Mutational analysis of a nanobody designed against Methanocaldococcus jannaschii thioredoxin

The starting design was a 122-residue nanobody (VHH) modelled against the strands, helices and loops of one face of Methanocaldococcus jannaschii thioredoxin.

Target sequence: MVRVMVVIRIFGTGCPKCNQTYENVKKAVEELGIDAEIVKVTDVNEIAEWVFVTPGVAFDDVIVFEGKIPSVEEIKEELKSYLEGK

Starting nanobody sequence: EVQLVESGGGLVQPGGSLRLSCAASGFAISINDMAWYRQAPGKGRELVAGIFSSGSTMYADSVKGRFTISRDNAKNTLYLQMNSLRPEDTAVYYCAAQVRVPGHPTWRFMYWGQGTLVTVSS

A model of the two together, with the target as the first chain:
């Protein structure tokens, strides 16, 4: 039984900015209390198919952030908007 | 409907030149980020060159100084000028667009063309 409300992909090869983005996403999901699958995408060729610049964040197939470390509050706001528009 | 249609690929000798074109429809290239990717046989797809809506460009290190990305906003067409071609440039070249989602200024979908084959051989 699939219970996730969204799959969140974080694109980056493990640089400090990418790791911080991952932590901010984890905190945003926890604070919203939503069922999310959080996936790190670290393969350079796979990353390139999604974003031009890392770090990147996608909700399902929608690219939401690219080339910045989004704050926990920014992530929460975009998640709420995405899930409401679903 | 978003569509990206590449053309201009072909067989060329090392040192030669080709110009690729990508005709876009269903969105304006001037306000979206565009790119060329390539995929060599047995390899993953890699970013070759990008042009942001601002007009700023970026290039893979392997093509800097040899390839030039450009666009004609009036024709809604993206270009890749490829000079000093080498056998390792052999690949299917794809046009790609990160197209903005209406009502959400930071949200984008990635769209791909079908690709055009470039073969560089002696």
């Amino acid at each position: 039984m699939v219970r996730v409300m969204v799959v969140i992909r974080i694109f980056g090869t493990g640089c400090p900015k990418c790791n911080q983005t991952y932590e901010n996403v984890k905190k945003a999901v926890e604070e919203l209390g939503i069922d999310a699958e959080i996936v790190k995408v670290t393969d350079v060729n796979e990353i390139a198919e999604w974003v031009f610049v890392t770090p990147g964040v996608a909700f399902d197939d929608v690219i939401v952030f690219e080339g910045k470390i989004p704050s926990v509050e920014e992530i929460k706001e975009e998640l709420k908007s995405y899930l409401e528009g679903k | 409907e978003v569509q990206l249609v590449e053309s201009g690929g072909g067989l060329v000798q090392p040192g030669g030149s080709l110009r690729l074109s990508c005709a876009a429809s269903g969105f304006a290239i001037s306000i979206n980020d565009m790119a060329w990717y390539r995929q060599a046989p047995g390899k993953g797809r890699e970013l070759v060159a990008g042009i942001f809506s601002s007009g700023s460009t970026m290039y893979a290190d392997s093509v800097k100084g040899r390839f030039t990305i450009s666009r004609d906003n009036a024709k809604n067409t993206l270009y890749l000028q490829m000079n000093s071609l080498r056998p390792e440039d052999t690949a299917v070249y794809y046009c790609a667009a990160q197209v903005r989602v209406p009502g959400h200024p930071t949200w984008r979908f990635m769209y791909w063309g079908q690709g055009t084959l470039v073969t560089v051989s002696s």

Residues are numbered sequentially along each chain, not by an antibody scheme. Binder D33 and A35 (CDR1) and F52 (CDR2) gathered around a target loop residue, also F52. Framework residues Y37, R45 and W112 met the target helix at A48 and E49. In CDR3, Q98 hydrogen-bonded to target W50 and E66, while W107, R108 and F109 lay along target D61 to E66. All structures and outcomes here were computational predictions, and none was checked by experiment. Each trial mutated the best design so far, called the template.

1. The combination of M34D, A35F and F52Y was computed to be strongly unfavorable. Binder A35 and F52 had packed against target F52, which M34 only grazed, and the mutant could not be placed reliably. Crowding of the target ring or a charge at the normally buried position 34 may have been responsible.

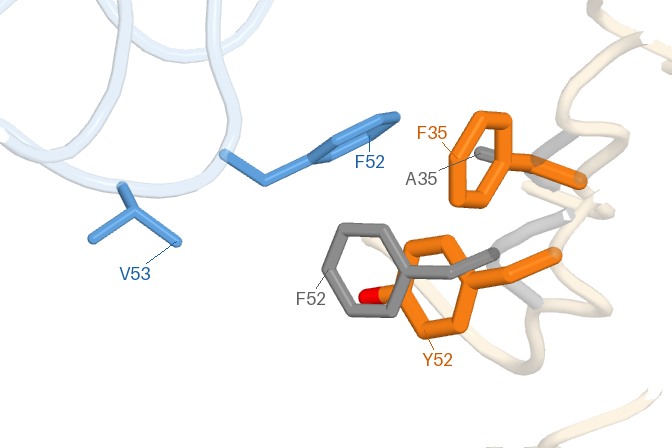
Binder mutations A35F and F52Y, with old side chains in gray, new ones in orange, and target F52 and V53 in blue. These views use one predicted model apiece and draw its polar contacts as dashes; the text goes by what most predictions agree on, which may be fewer bonds.

2. S54D, T106D, F109R and M110E together were heavily disfavored by the calculation. Only F109 had made substantial contact, against target D61 and V62, and no dependable binding mode remained. The added carboxylates may have suited this acidic surface poorly, but their effects were not separated.

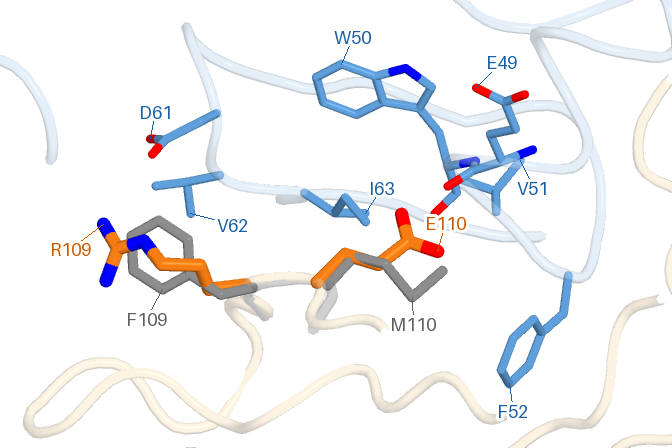
M110E and F109R are shown with target E49, W50, F52, D61, V62 and I63.

3. W107R alone was predicted to destabilize the complex. The tryptophan had rested on target V62, V64, S81 and Y82 and hydrogen-bonded to E78. With arginine the pose became uncertain, suggesting that this template relied on the broad indole ring.

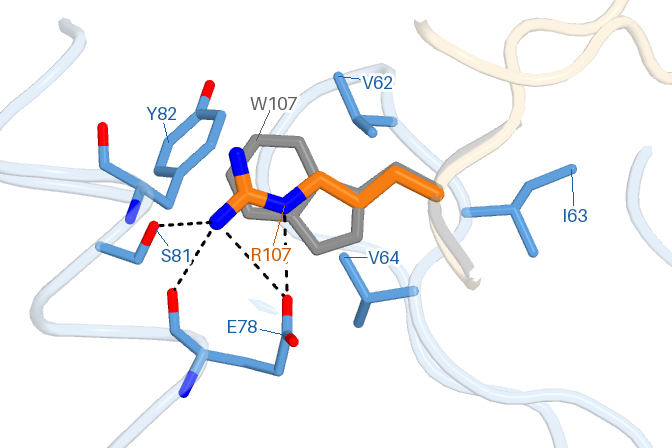
W107R is shown among target V62, I63, V64, E78, S81 and Y82.

4. A35V was computed to be roughly neutral and was not kept. Valine packed against target F52 as alanine had, although binder D33 lost its contact with that ring. The position apparently had room for a slightly larger side chain but gained nothing from it.

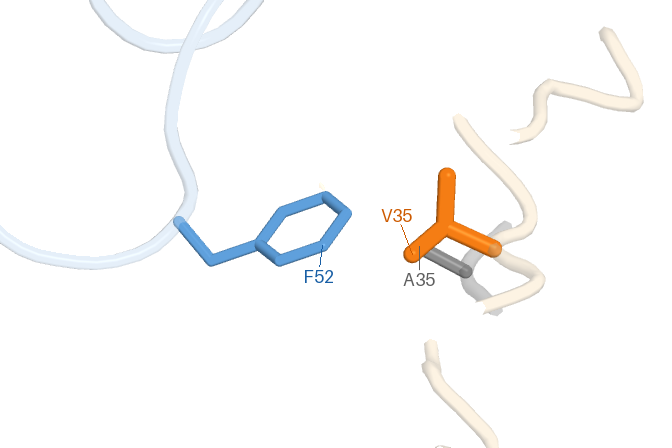
A35V is shown beside target F52.

5. D33I, A35V, F52Q and W107K were jointly predicted to destabilize the complex severely. The mutations altered both the binder cluster around target F52 and the tryptophan near target Y82, and no reliable pose emerged. Since A35V had been tolerated alone, the other changes were the likelier causes.

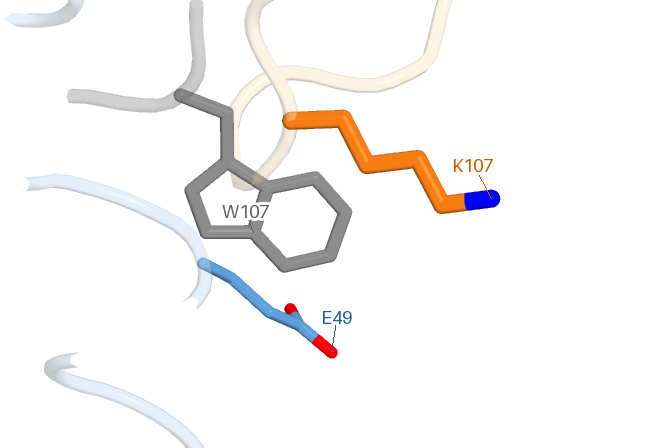
W107K is shown with target E49, the old binder superimposed on the new pose.

6. For W107T, F109N and M110F, the computed effect was very unfavorable. Small polar side chains replaced the CDR3 rings that had covered target D61, V62, V64 and Y82, and the binder's placement became uncertain. A new ring at the peripheral position 110 apparently could not compensate.

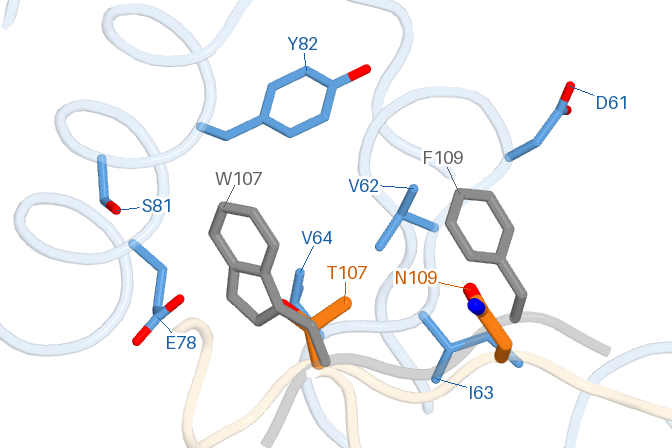
W107T and F109N appear with target D61, V62, V64, E78, S81 and Y82.

7. R108W, F109R and M110Y were strongly disfavored by the calculation. R108 had formed a backbone hydrogen bond with target I63 and a salt bridge with E66, while F109 lay against target D61 and V62. The mutant gave no trustworthy pose, and no single mutation could be blamed.

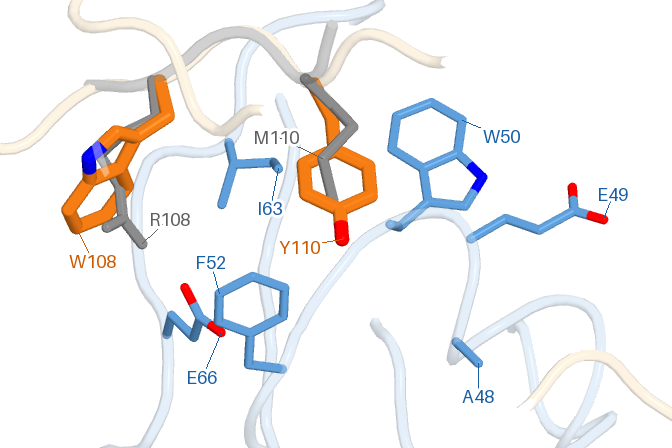
M110Y and R108W appear with target A48, E49, W50, F52, I63 and E66.

8. W107I was computed to be highly unfavorable, and it left the binding mode undefined. Isoleucine is nonpolar but can neither match the flat surface of tryptophan nor donate a side-chain hydrogen bond to target E78. Hydrophobicity alone therefore seemed insufficient here.

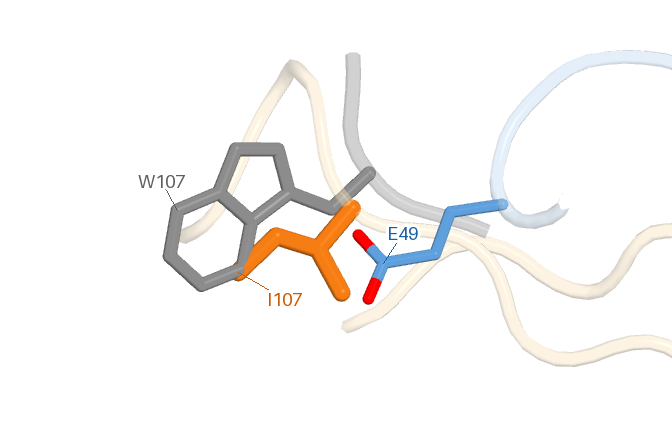
W107I is shown with target E49, the old binder overlaid on the new pose.

9. T106N was predicted to stabilize the complex, and this variant became the template. Both threonine and asparagine at this CDR3 position only brushed target I63, V64 and E78, so the contacts did not explain the gain. An effect on loop conformation was one possibility.

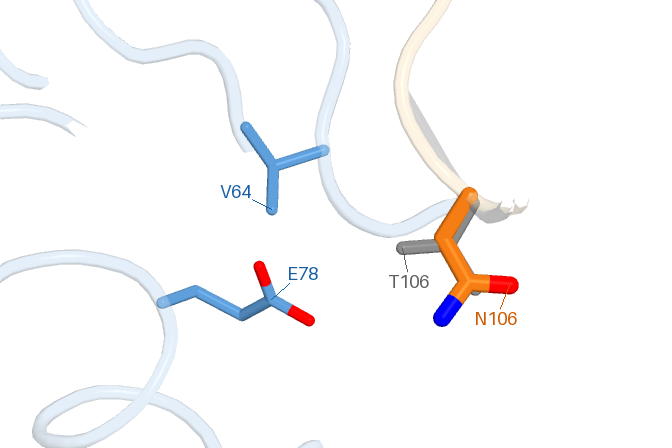
T106N is shown near target V64 and E78.

10. Q98F was strongly disfavored by the calculation. Glutamine had hydrogen-bonded to the backbone of target W50 and to E66, whereas phenylalanine only packed against target F52 and I63. Nearby packing also shifted, with binder L47 reaching target F52 and binder D33 leaving it. In this template, the new packing apparently did not repay the lost hydrogen bonds.

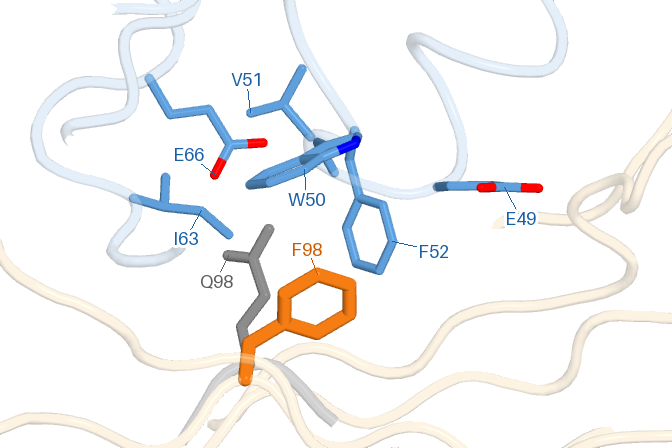
Q98F is shown with target E49, W50, V51, F52, I63 and E66.

11. R108Y left the predicted stability essentially unchanged and was not adopted. Tyrosine kept the backbone pairing with target I63, replaced the salt bridge to E66 with a hydrogen bond, and bonded to the backbone of target W50. Binder Q98 lost its own bond to that backbone, while binder R45 gained a salt bridge with target E49. The gains and losses seemed to cancel.

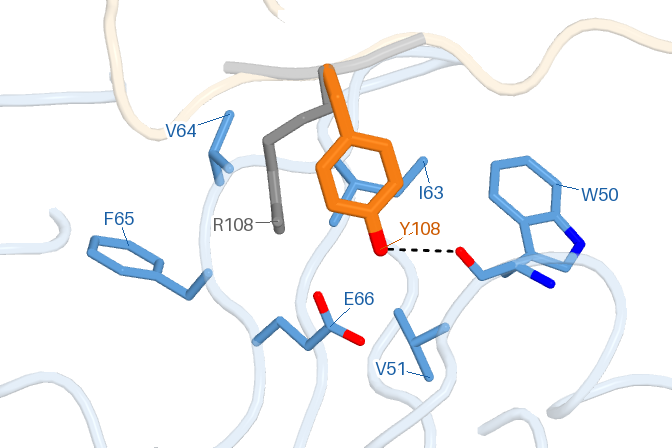
R108Y appears with target W50, V51 and I63 to E66.

12. M34F, M58L, Q98N and N106W were together computed to be very unfavorable, with no credible pose. M58 in CDR2 had touched target F52, and Q98 had linked target W50 and E66. The shorter asparagine may not have spanned that gap, although the bulky rings at binder positions 34 and 106 could also have interfered.

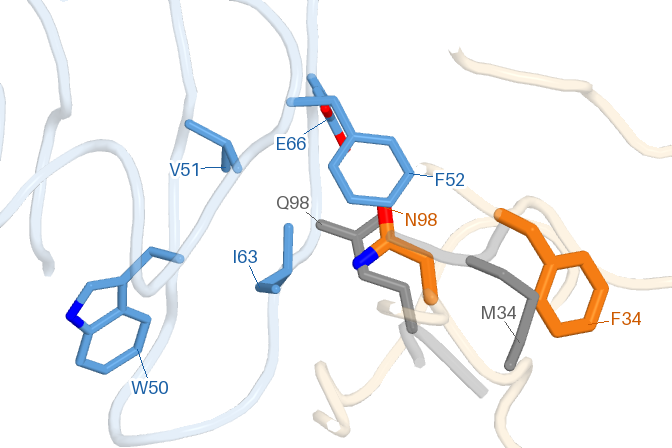
Q98N and M34F are shown with target W50, V51, F52, I63 and E66.

13. With A35D, M58R, N106K and W107Y, a large destabilization was predicted. Charged residues replaced A35 and M58, both of which had packed against target F52, and the ring at binder position 107 became smaller. The binder could not be positioned with confidence, perhaps partly because burying charges beside a phenyl ring is costly.

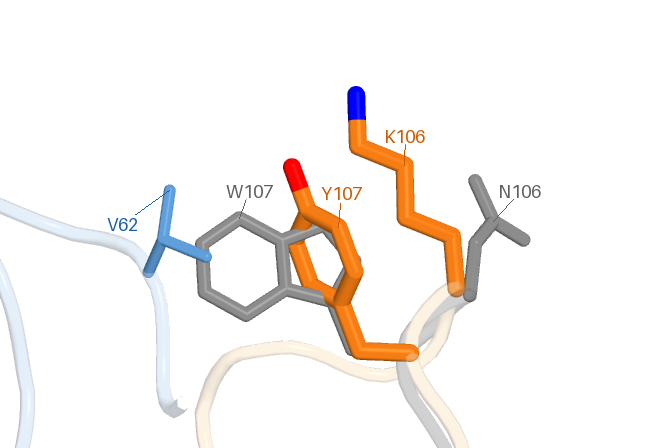
W107Y and N106K are shown with target V62, the old binder superimposed on the new pose.

14. F52L, M58L and F109K were strongly favored by the calculation, and all were carried into the template. K109 kept the packing against target V62 and added a salt bridge to D61, a natural fit for a hydrocarbon stem with a charged tip. Binder L52 still contacted target F52, while L58 only skimmed it. Framework L47 also reached that ring, and R45 formed a salt bridge with target E49. Better charge pairing plausibly contributed, but no mutation was tested alone.

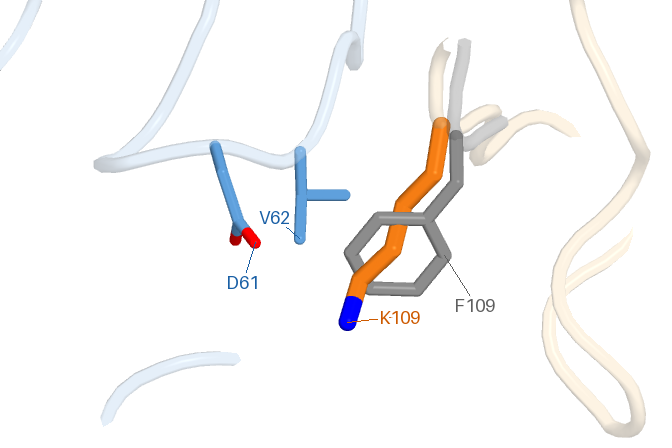
F109K is shown beside target D61 and V62.

15. A35L, N106I, R108S and K109Y were predicted to destabilize the complex greatly, and no convincing pose was found. The set removed the lysine paired with target D61, the arginine lying against target I63 and the previously favorable N106. Loss of positive charge from CDR3 was one plausible cause.

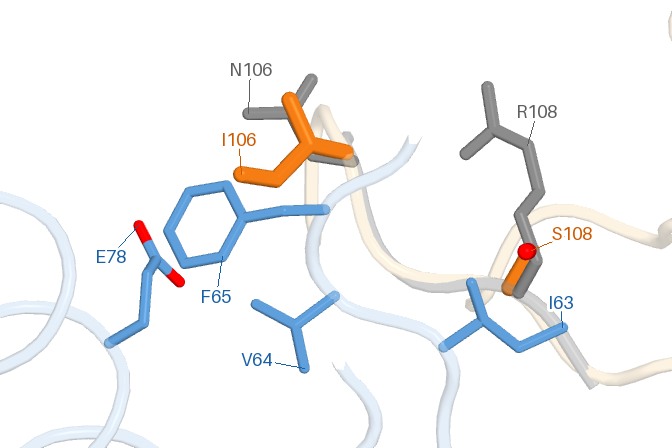
R108S and N106I appear with target I63, V64, F65 and E78.

16. A35M, Q98V, W107H and R108V were computed to be highly unfavorable. Valine could not reproduce the side-chain hydrogen bonds from Q98 to target W50 and E66, and histidine offered less surface to target V62 and Y82. Without a reliable pose, the individual contributions remained unresolved.

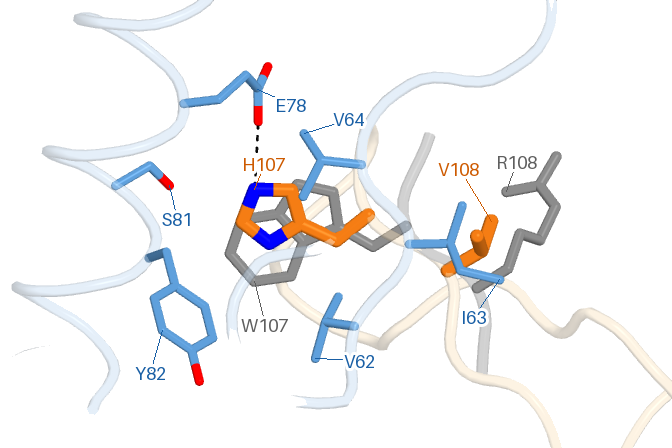
W107H and R108V appear with target V62, I63, V64, E78, S81 and Y82.

17. S54D, Q98F, W107R and M110V were slightly favored by the calculation and entered the template. F98 gave up the glutamine hydrogen bonds and packed against target E49, W50 and F52. R107 retained contact with target V62 and Y82, formed a salt bridge with E78 and hydrogen-bonded to S81. Binder D54 made no consistent contact, and V110 remained marginal. Q98F and W107R had each been unfavorable alone in earlier templates, so their effects probably depended on the accompanying or intervening mutations.

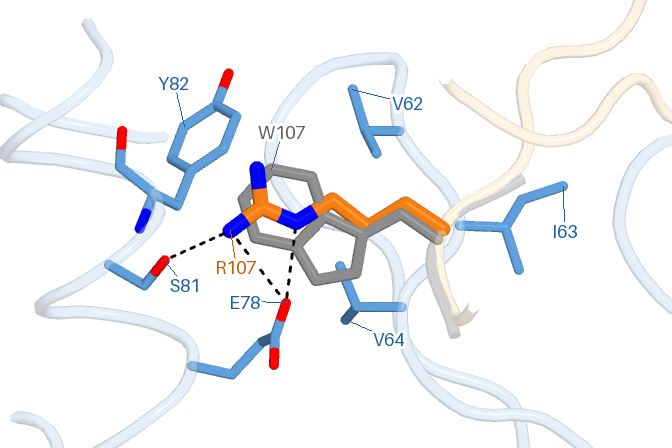
W107R is drawn with target V62, I63, V64, E78, S81 and Y82.

18. D33Y was predicted to destabilize the complex markedly. Aspartate had packed against target F52 while lying close to the like-charged target E66. Tyrosine removed that charge and still touched the ring, but binder A35, L47 and L58 all lost their packing against it. The larger side chain may have displaced target F52 from its pocket.

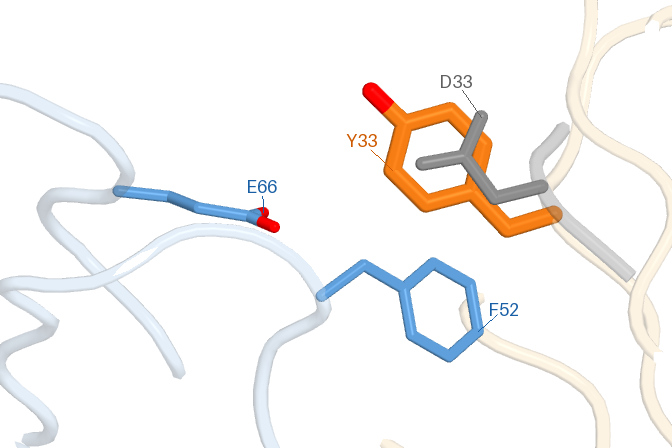
D33Y is shown with target F52 and E66.

The best design came from trial 17 and carried F52L, S54D, M58L, Q98F, T106N, W107R, F109K and M110V. It was computed to be far more favorable than the starting design, and its interface was predicted with confidence.

Final nanobody sequence: EVQLVESGGGLVQPGGSLRLSCAASGFAISINDMAWYRQAPGKGRELVAGILSDGSTLYADSVKGRFTISRDNAKNTLYLQMNSLRPEDTAVYYCAAFVRVPGHPNRRKVYWGQGTLVTVSS

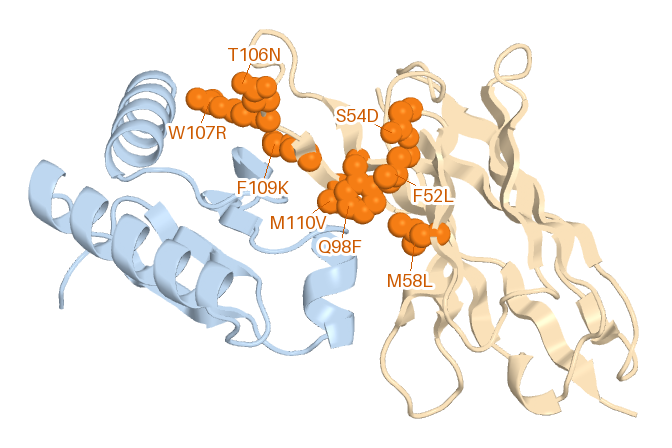
The whole final complex, with the target in pale blue, the binder in pale orange and side chains that differ from the start as orange spheres.

Overall, the predictions favored a close-fitting, largely nonpolar pocket around target F52, formed by binder D33, A35, L47, L52, L58 and F98. Alanine or valine served at position 35, whereas tyrosine at 33 was disfavored even though it removed a like-charge pair. Beside the pocket, framework Y37 hydrogen-bonded to the backbone of target A48, and framework W112 packed against target E49. Along the target strand, binder position 108 paired with the backbone of I63 as either arginine or tyrosine, and asparagine was preferred to threonine at 106.

The favored design also met the target's acidic residues with long, basic side chains, pairing binder R45, R107, R108 and K109 with target E49, E78, E66 and D61, respectively. Positions 98 and 107 appeared to depend on context: glutamine and tryptophan were preferred in single-mutation comparisons, while phenylalanine and arginine were accepted together in a later background. The calculations argued against isoleucine at 107 and, less directly because the mutations came in groups, against bulky or charged residues at 35 and short side chains at 107 to 109.